# Nanobody design against a tetratricopeptide repeat protein

The target was a tetratricopeptide repeat protein from *Bacillus halotolerans*, possibly a single domain of it.

Target sequence: MKKGLQDAFKIGKKYLIATFHMNLGIVYRSVGQYDLSIQNLMKALQVFQEEKHIFKSKTLFNLFHVLAQKGEMNKALLYFEQGSAIVLRNNDYEYQAKFKLLKGLYFPMKMFL

Starting nanobody (numbered sequentially, like the target): QVQLQESGGGLVQAGGSLKLSCTASGLTSNFNEMGWFRQIARKKREFVASILSFDGTTNYLDSVKGRFIISRDDAKNTLYLQMNSLKPEDTAVYYCAADQALLWSTKAEDYSYWGQGTQVTVSS

Predicted starting complex, target first:
């Protein structure tokens, strides 16, 4: 009983720390500090990759965004594919729209056909 | 601009050891993952080992587990590969590689930064 509670507490702290890194990454992107944004988002993704949680797709979306802004287009698409698959599978309509809009902004199709 | 430079290659007899070094310059604090690849003549670069900057977690090619040890010295911006119990099949050009936004990739095409390579030759 005490061991199960200690395990749950450790998982909770790991998630809180990862969420803090995700939020820092979002702020760093908004102020144009792309390298610091990537560093923090990658720290969050490492935790969210190992366990199921609701912030994995948000972390992937923000990685897609900052990598595209930095011009790392192949890497941006890597996280777009992962994130869009998750939000489609989970019926996350809000993030499906966010992924599609941002994809169109940075990866435009030929439009005059 | 980021530059990676390998050293420590050479000729060694089977069963011997070598330690490879890779010194990074530029914005090296931005790397999330660093690693070693090797190329045996006319083949694609093969993943050997990697280490995550965040927590130092490592990943190894199965055939080198227990013989090779990847490590880094953050103060010197240097990545190492300690290669023990070397075999003739370990003969290759060894490359240092790094990237800002990879997590557990064993694919050479995913890494953005590369060194020039250092030759390791293991004689029988």
């Amino acid at each position: 009983m005490k061991k199960g509670l200690q395990d749950a507490f450790k998982i909770g702290k790991k998630y809180l720390i990862a969420t803090f890194h995700m939020n820092l990454g979002i702020v760093y992107r908004s102020v144009g500090q792309y390298d610091l944004s990537i560093q923090n988002l990658m720290k969050a993704l490492q935790v969210f990759q190992e366990e199921k949680h609701i912030f994995k797709s948000k972390t992937l979306f923000n990685l897609f965004h900052v990598l595209a802004q930095k011009g790392e287009m192949n890497k941006a698409l890597l996280y777009f594919e992962q994130g869009s698959a998750i939000v489609l599978r989970n019926n996350d309509y809000e993030y499906q729209a966010k992924f599609k809009l941002l994809k169109g902004l940075y990866f435009p199709m030929k439009m005059f056909l | 601009q980021v530059q990676l430079q390998e050293s420590g290659g050479g000729l060694v007899q089977a069963g011997g050891s070598l330690k490879l070094s890779c010194t990074a310059s530029g914005l090296t604090s931005n790397f999330n993952e660093m690693g070693w690849f090797r190329q045996i003549a006319r083949k694609k670069r093969e993943f050997v080992a990697s280490i995550l900057s965040f927590d130092g977690t490592t990943n190894y090619l199965d055939s080198v587990k227990g013989r090779f040890i990847i490590s880094r010295d953050d103060a010197k911006n240097t990545l190492y590969l300690q290669m023990n119990s070397l075999k003739p099949e370990d003969t290759a050009v060894y490359y240092c590689a790094a990237d800002q936004a990879l997590l557990w990739s064993t694919k050479a095409e995913d890494y953005s930064y590369w060194g020039q390579g250092t030759q390791v030759t293991v004689s029988s």

All structures and all gains or losses in binding were computed, and none was checked by experiment.

## The CDR3 loop

In round 1, with Ala101→Leu in place in CDR3, the binder was predicted to underperform the running best, at that point the starting design. Neither sequence could be placed on the target with confidence, so there were no contacts to explain the difference. The mutation was set aside.

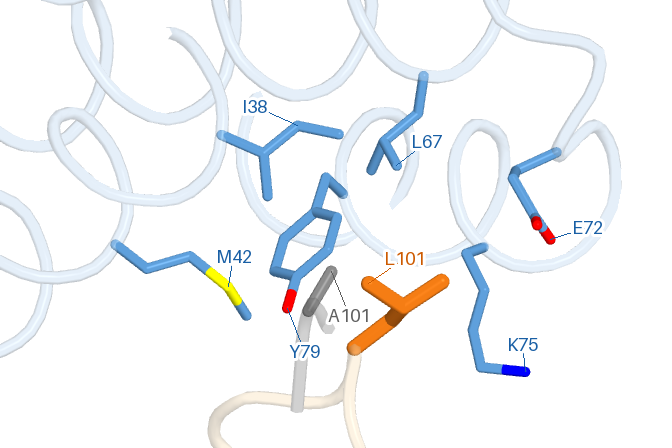
Ala101→Leu near target Met42, Leu67, Lys75 and Tyr79, with the old side chain gray, the new one orange and target residues blue. Dashes in these pictures mark polar contacts in a single prediction; a bond that most other predictions lack is treated as absent in the text.

In round 2, with Ala101→Leu/Asp110→Ile in place, predicted binding was far stronger than for the running best. A defined complex emerged, with binder Leu101 against the target's helical residues Met42, Leu67, Lys75 and Tyr79, and binder Ile110 against target Asn74 and Lys75. Lysine has a long hydrocarbon stem, so it can accommodate such nonpolar neighbors. Since Leu101 alone had not helped, Ile110 evidently mattered, by itself or in partnership. Both were carried forward.

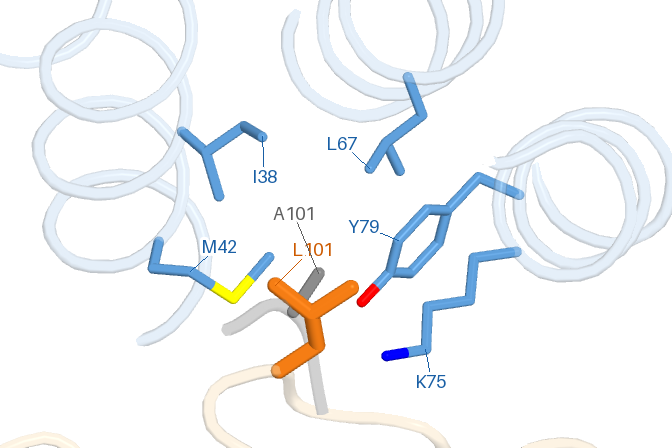
Ala101→Leu beside target Ile38, Met42, Leu67, Lys75 and Tyr79.

In round 3, the Leu102→Thr/Trp104→Asp variant showed greatly reduced predicted binding. Binder Leu102 had rested on target Met42, Leu45 and Gln46, with a backbone hydrogen bond to Tyr79, while binder Trp104 had covered target Leu45 and Gln49. With smaller, polar replacements, no reliable complex was found. Lost nonpolar surface was a likely cause, though the blame could not be divided, and both mutations were dropped.

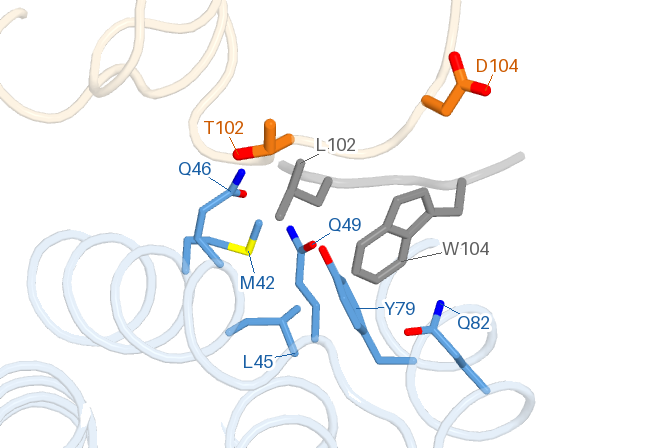
Leu102→Thr/Trp104→Asp with target Met42, Leu45, Gln46, Gln49 and Tyr79.

In round 4, computed binding after Leu101→Tyr/Ile110→Leu deteriorated sharply. The model no longer settled on a binding mode. Tyrosine may have been too bulky for the space between target Met42 and Leu67, or leucine may have fitted target Asn74 and Lys75 less well than isoleucine. The running best stood.

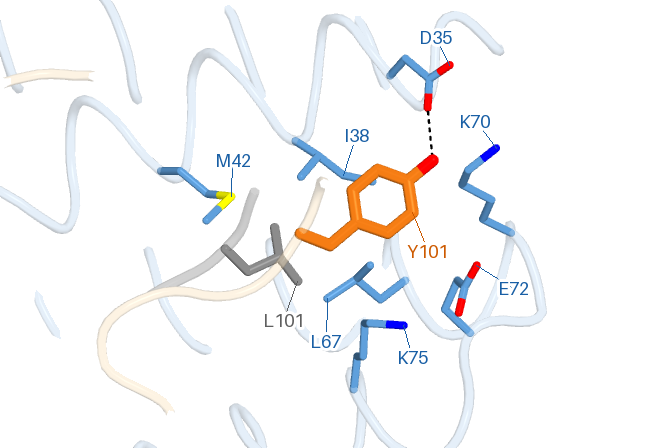
Leu101→Tyr among target Ile38, Met42, Leu67 and Lys75.

## CDR3 against the target helices

In round 5, with Leu101→Gly/Leu102→Pro in place, the binder appeared in the model to fall far short of the running best. Both leucines had touched target Met42, and without them the binder had no dependable position. Glycine offers no side chain, and proline restricts the backbone and lacks an amide hydrogen. Either could have undone this stretch of the loop, and neither was kept.

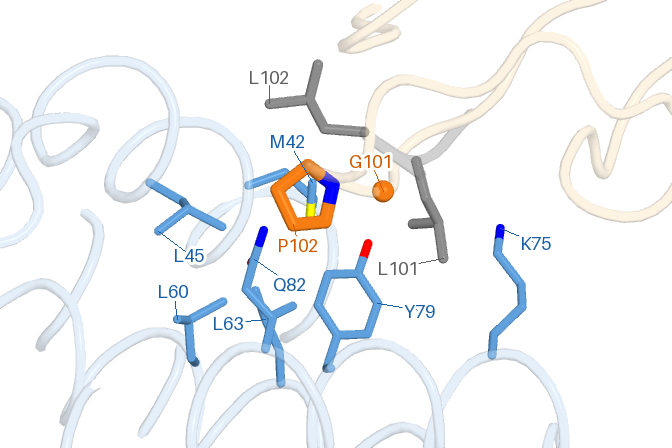
Leu101→Gly/Leu102→Pro near target Met42, Leu45, Lys75 and Tyr79.

In round 6, with Leu102→Ile in place, predicted binding was stronger than for the running best. Isoleucine met the same target residues, Met42, Leu45 and Gln46, and preserved the backbone hydrogen bond to Tyr79, so the contacts did not explain the gain. Branching closer to the backbone may have improved the fit or steadied the loop. Ile102 joined the running best.

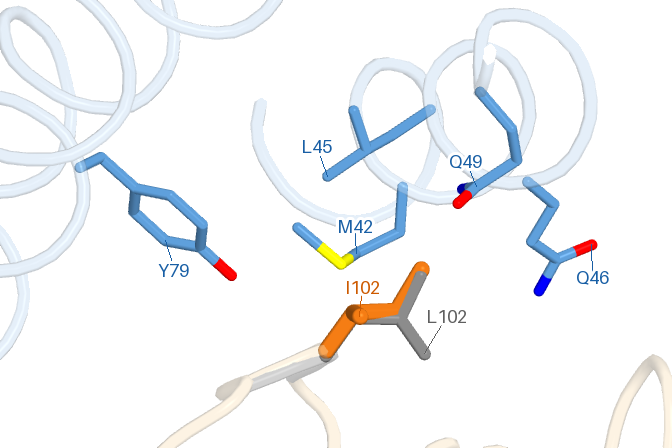
Leu102→Ile facing target Met42, Leu45, Gln46 and Tyr79.

In round 7, the Leu101→Asp variant showed much weaker predicted binding. Leucine had nestled against target Met42, Leu67 and Lys75, whereas aspartate gave no trustworthy complex. Burying a carboxylate among nonpolar groups is costly, and the nearby lysine apparently did not compensate. Leu101 stayed.

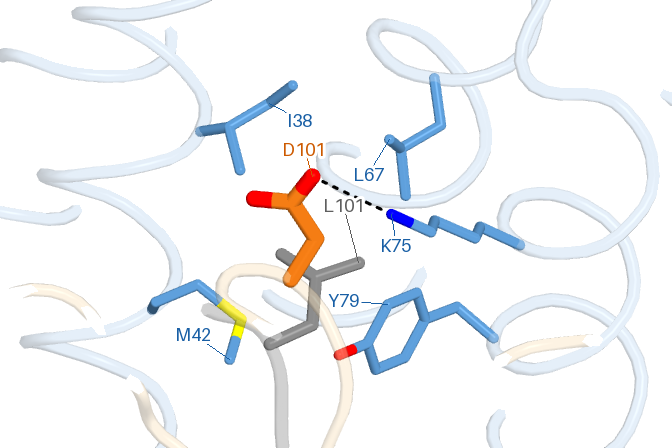
Leu101→Asp with target Met42, Leu67, Lys75 and Tyr79.

In round 8, modelled binding after Ile110→Asp, a return to the starting residue, deteriorated greatly. The packing against target Asn74 and Lys75 gave way to an uncertain placement of the whole binder. This single reversal isolated the value of Ile110, which was retained. The site seemed to prefer hydrocarbon contact to a negative charge, despite the lysine.

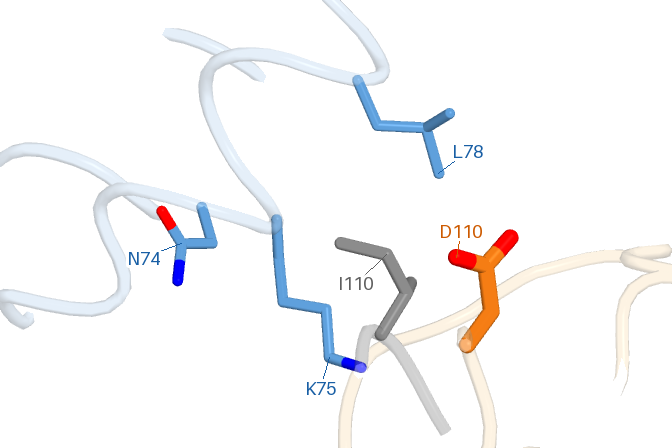
Ile110→Asp beside target Asn74, Lys75 and Leu78.

In round 9, with Ile102→Thr in place, the binder was predicted to underperform the running best by a wide margin. Isoleucine had lain across target Met42, Leu45 and Gln46, but the variant could not be docked convincingly. Threonine also branches next to the backbone, yet is shorter and carries a hydroxyl, suggesting that branching was insufficient without nonpolar bulk. It was discarded.

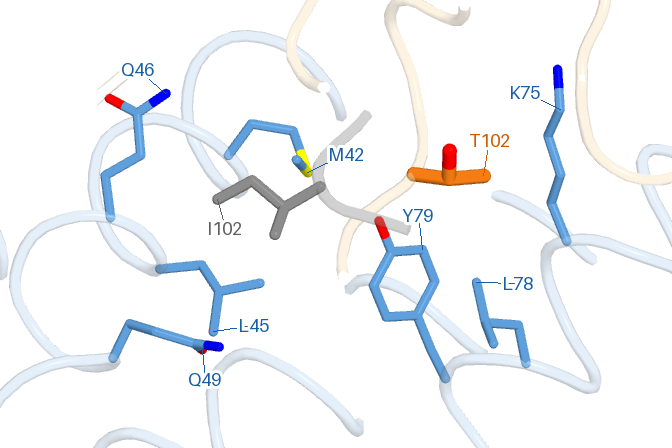
Ile102→Thr near target Met42, Leu45, Gln46 and Tyr79.

In round 10, with Ile102→Met in place, computed binding was weaker than for the running best. Methionine still reached target Met42, Leu45 and Gln46, and the backbone bond to Tyr79 survived. Its nonpolar character may have preserved the complex, while its flexible, unbranched chain fitted less snugly. Ile102 remained.

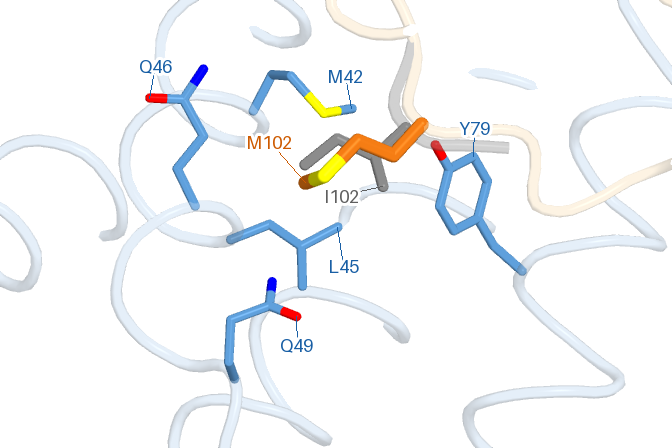
Ile102→Met against target Met42, Leu45, Gln46 and Tyr79.

## Around CDR3 positions 101 and 102

In round 11, the Leu103→Val variant showed reduced predicted binding. Binder Leu103 had packed against target Leu78, which valine only grazed. Valine is one carbon shorter, so the loss probably reflected insufficient reach. Leucine was kept.

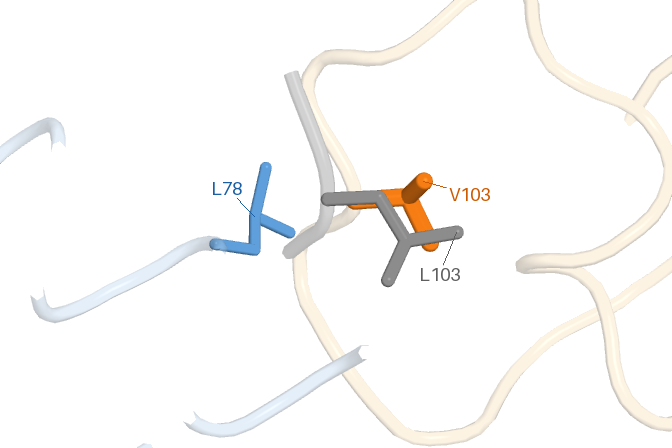
Leu103→Val opposite target Leu78.

In round 12, predicted binding after Trp104→Phe/Ser112→Asp deteriorated severely. In the running best, binder Trp104 had touched target Leu45, Leu60 and Gln82, and binder Ser112 had hydrogen-bonded to target Lys75. The variant had no well-defined binding mode. The smaller ring, the added charge or both could have been responsible, and the pair was dropped.

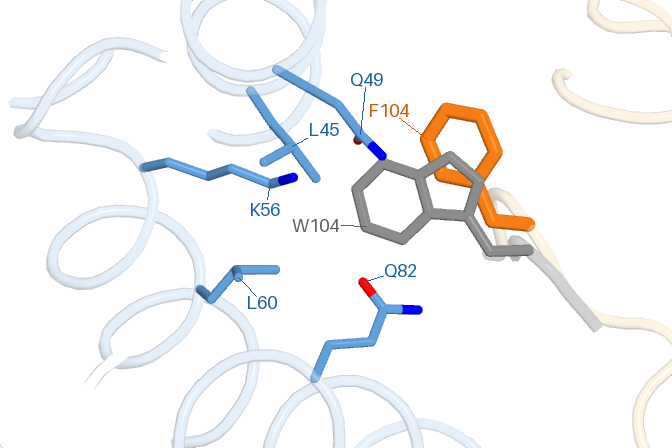
Trp104→Phe with target Leu45, Gln49, Lys56, Leu60 and Gln82.

In round 13, with Gln100→Lys in place, the binder was predicted to outbind the running best. Glutamine and lysine alike only brushed target Met42, and binder Trp104 lost its contact with target Gln82. Nothing in these contacts accounted for the improvement, which may have been indirect. Lys100 was carried forward.

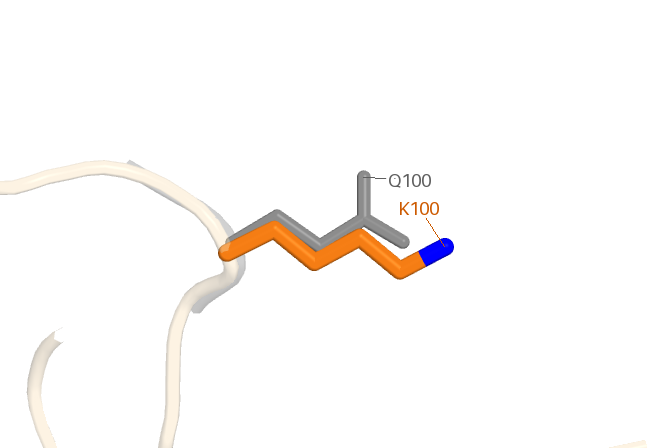
Gln100→Lys, with no target residue near enough to be drawn.

## CDR2 and CDR3 at the site

In round 14, with Phe54→Leu in place in CDR2, modelled binding was far weaker than for the running best. The phenyl ring had spanned target Gln46, on a helix, and Gln49, in a loop. Leucine held only Gln46, and binder Ile102 also lost contact with target Leu45. A flat ring can lie along glutamine side chains, which may be why it suited this polar patch. Phe54 stayed.

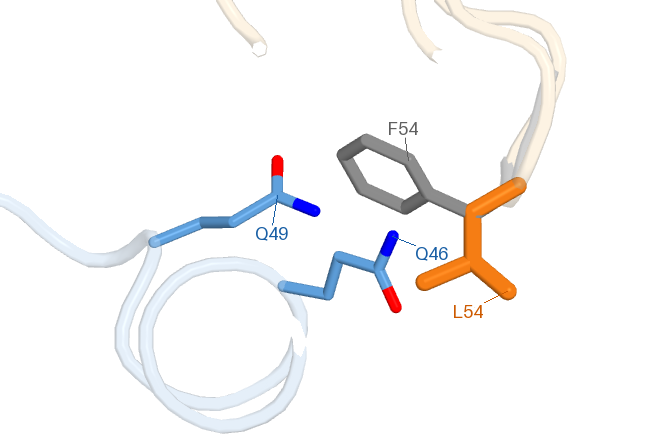
Phe54→Leu beside target Gln46 and Gln49.

In round 15, the Ile102→Phe variant showed greatly reduced predicted binding. Phenylalanine kept the contacts with target Met42, Leu45 and Gln46 and the backbone bond to Tyr79. Next door, however, binder Leu103 lost its backbone hydrogen bond to target Gln82, which binder Trp104 now touched. The larger ring had probably shifted the loop, and it was not adopted.

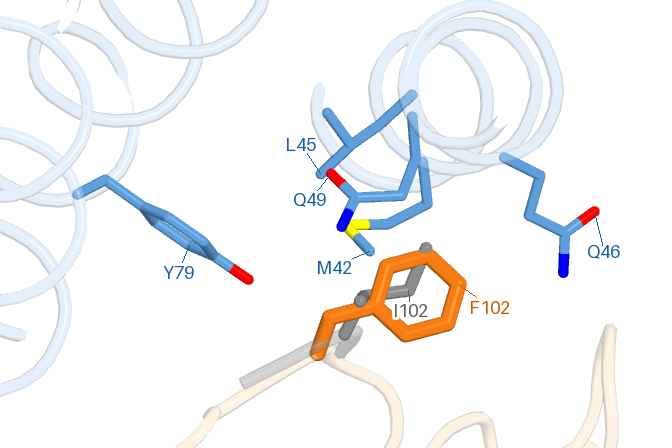
Ile102→Phe facing target Met42, Leu45, Gln46 and Tyr79.

In round 16, computed binding after Asp99→Tyr/Ile102→Val deteriorated steeply. Binder Asp99 had formed a salt bridge with target Lys75, which neutral tyrosine cannot replace, and valine offered less surface to target Met42 and Leu45. No credible complex remained. The two effects could not be separated, and the running best was unchanged.

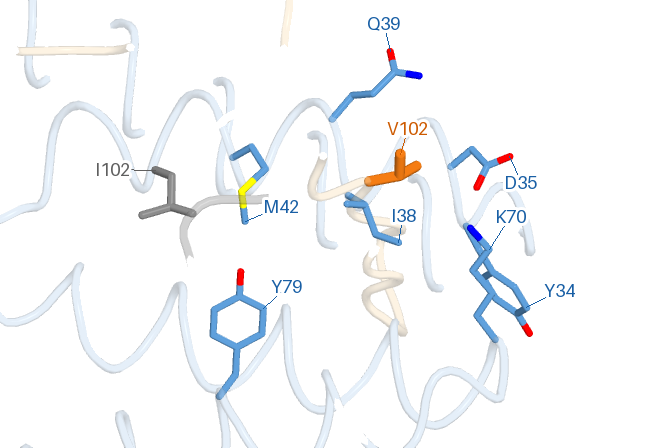
Ile102→Val, with the variant superimposed on the earlier design's pose, near target Ile38, Gln39, Met42 and Tyr79.

In round 17, with Phe54→Met in place, the binder was predicted to lag far behind the running best. Like leucine, methionine maintained the contact with target Gln46 but missed Gln49. This supported the inference that the position needed the breadth of a ring as well as nonpolar character. Phenylalanine was retained.

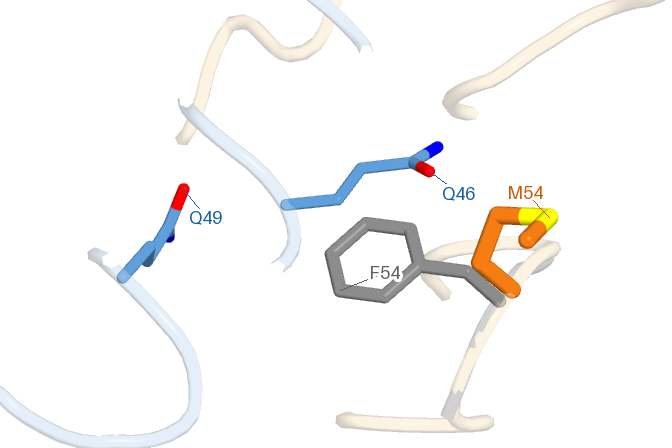
Phe54→Met beside target Gln46 and Gln49.

In round 18, with Ser105→Leu in place in CDR3, predicted binding was much weaker than for the running best. Serine had made only glancing contact with target Leu78, and with leucine the binder could not be positioned reliably. So light a contact hardly explained the loss, although crowding or a change in loop shape was possible. Ser105 stayed.

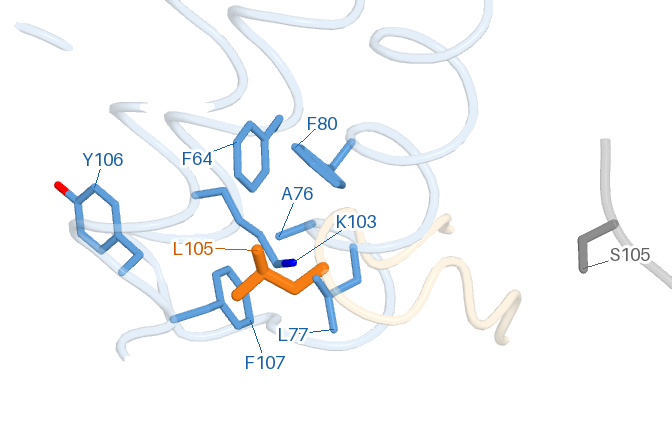
Ser105→Leu, with the variant superimposed on the earlier design's pose, near target Phe64, Ala76, Leu77 and Phe80.

## What the target favors

The best design overall came from round 13 and carried Gln100→Lys/Ala101→Leu/Leu102→Ile/Asp110→Ile. It was predicted to bind far better than the starting nanobody, with moderate confidence in the modelled interface.

Its sequence: QVQLQESGGGLVQAGGSLKLSCTASGLTSNFNEMGWFRQIARKKREFVASILSFDGTTNYLDSVKGRFIISRDDAKNTLYLQMNSLKPEDTAVYYCAADKLILWSTKAEIYSYWGQGTQVTVSS

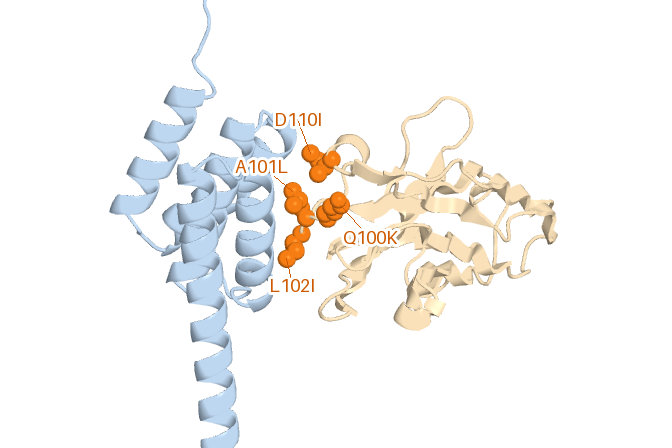
The whole final complex, with the target pale blue, the binder pale orange and the side chains that differ from the start as orange spheres.

The predictions favored a nonpolar CDR3 laid against the target's helices. Binder position 101 suited leucine, packed among target Met42, Leu67, Lys75 and Tyr79, in the company of Ile110 against target Asn74 and Lys75. Position 102 needed a medium-sized aliphatic side chain over target Met42, Leu45 and Gln46, with isoleucine the best of those tried. Position 103 needed the reach of leucine toward target Leu78.

Aromatic rings and polar bonds surrounded this core. Binder Phe54 spanned target Gln46 and Gln49, and binder Trp104 lay against target Leu45, Gln49 and Lys56, although it was never changed alone. The binder's backbone at 102 and 103 hydrogen-bonded to target Tyr79 and Gln82, respectively, and its CDR1 residue Asn32 to target Gln46. Target Lys75 took a salt bridge from binder Asp99 and a hydrogen bond from binder Ser112, neither tested in isolation. Lysine was preferred at binder position 100 for no evident structural reason.

The predictions argued against aspartate at binder position 101 or 110, threonine, methionine or phenylalanine at 102, valine at 103, leucine at 105, and exchanging the ring at 54 for leucine or methionine. They favored nonpolar side chains matched in size and shape to each site.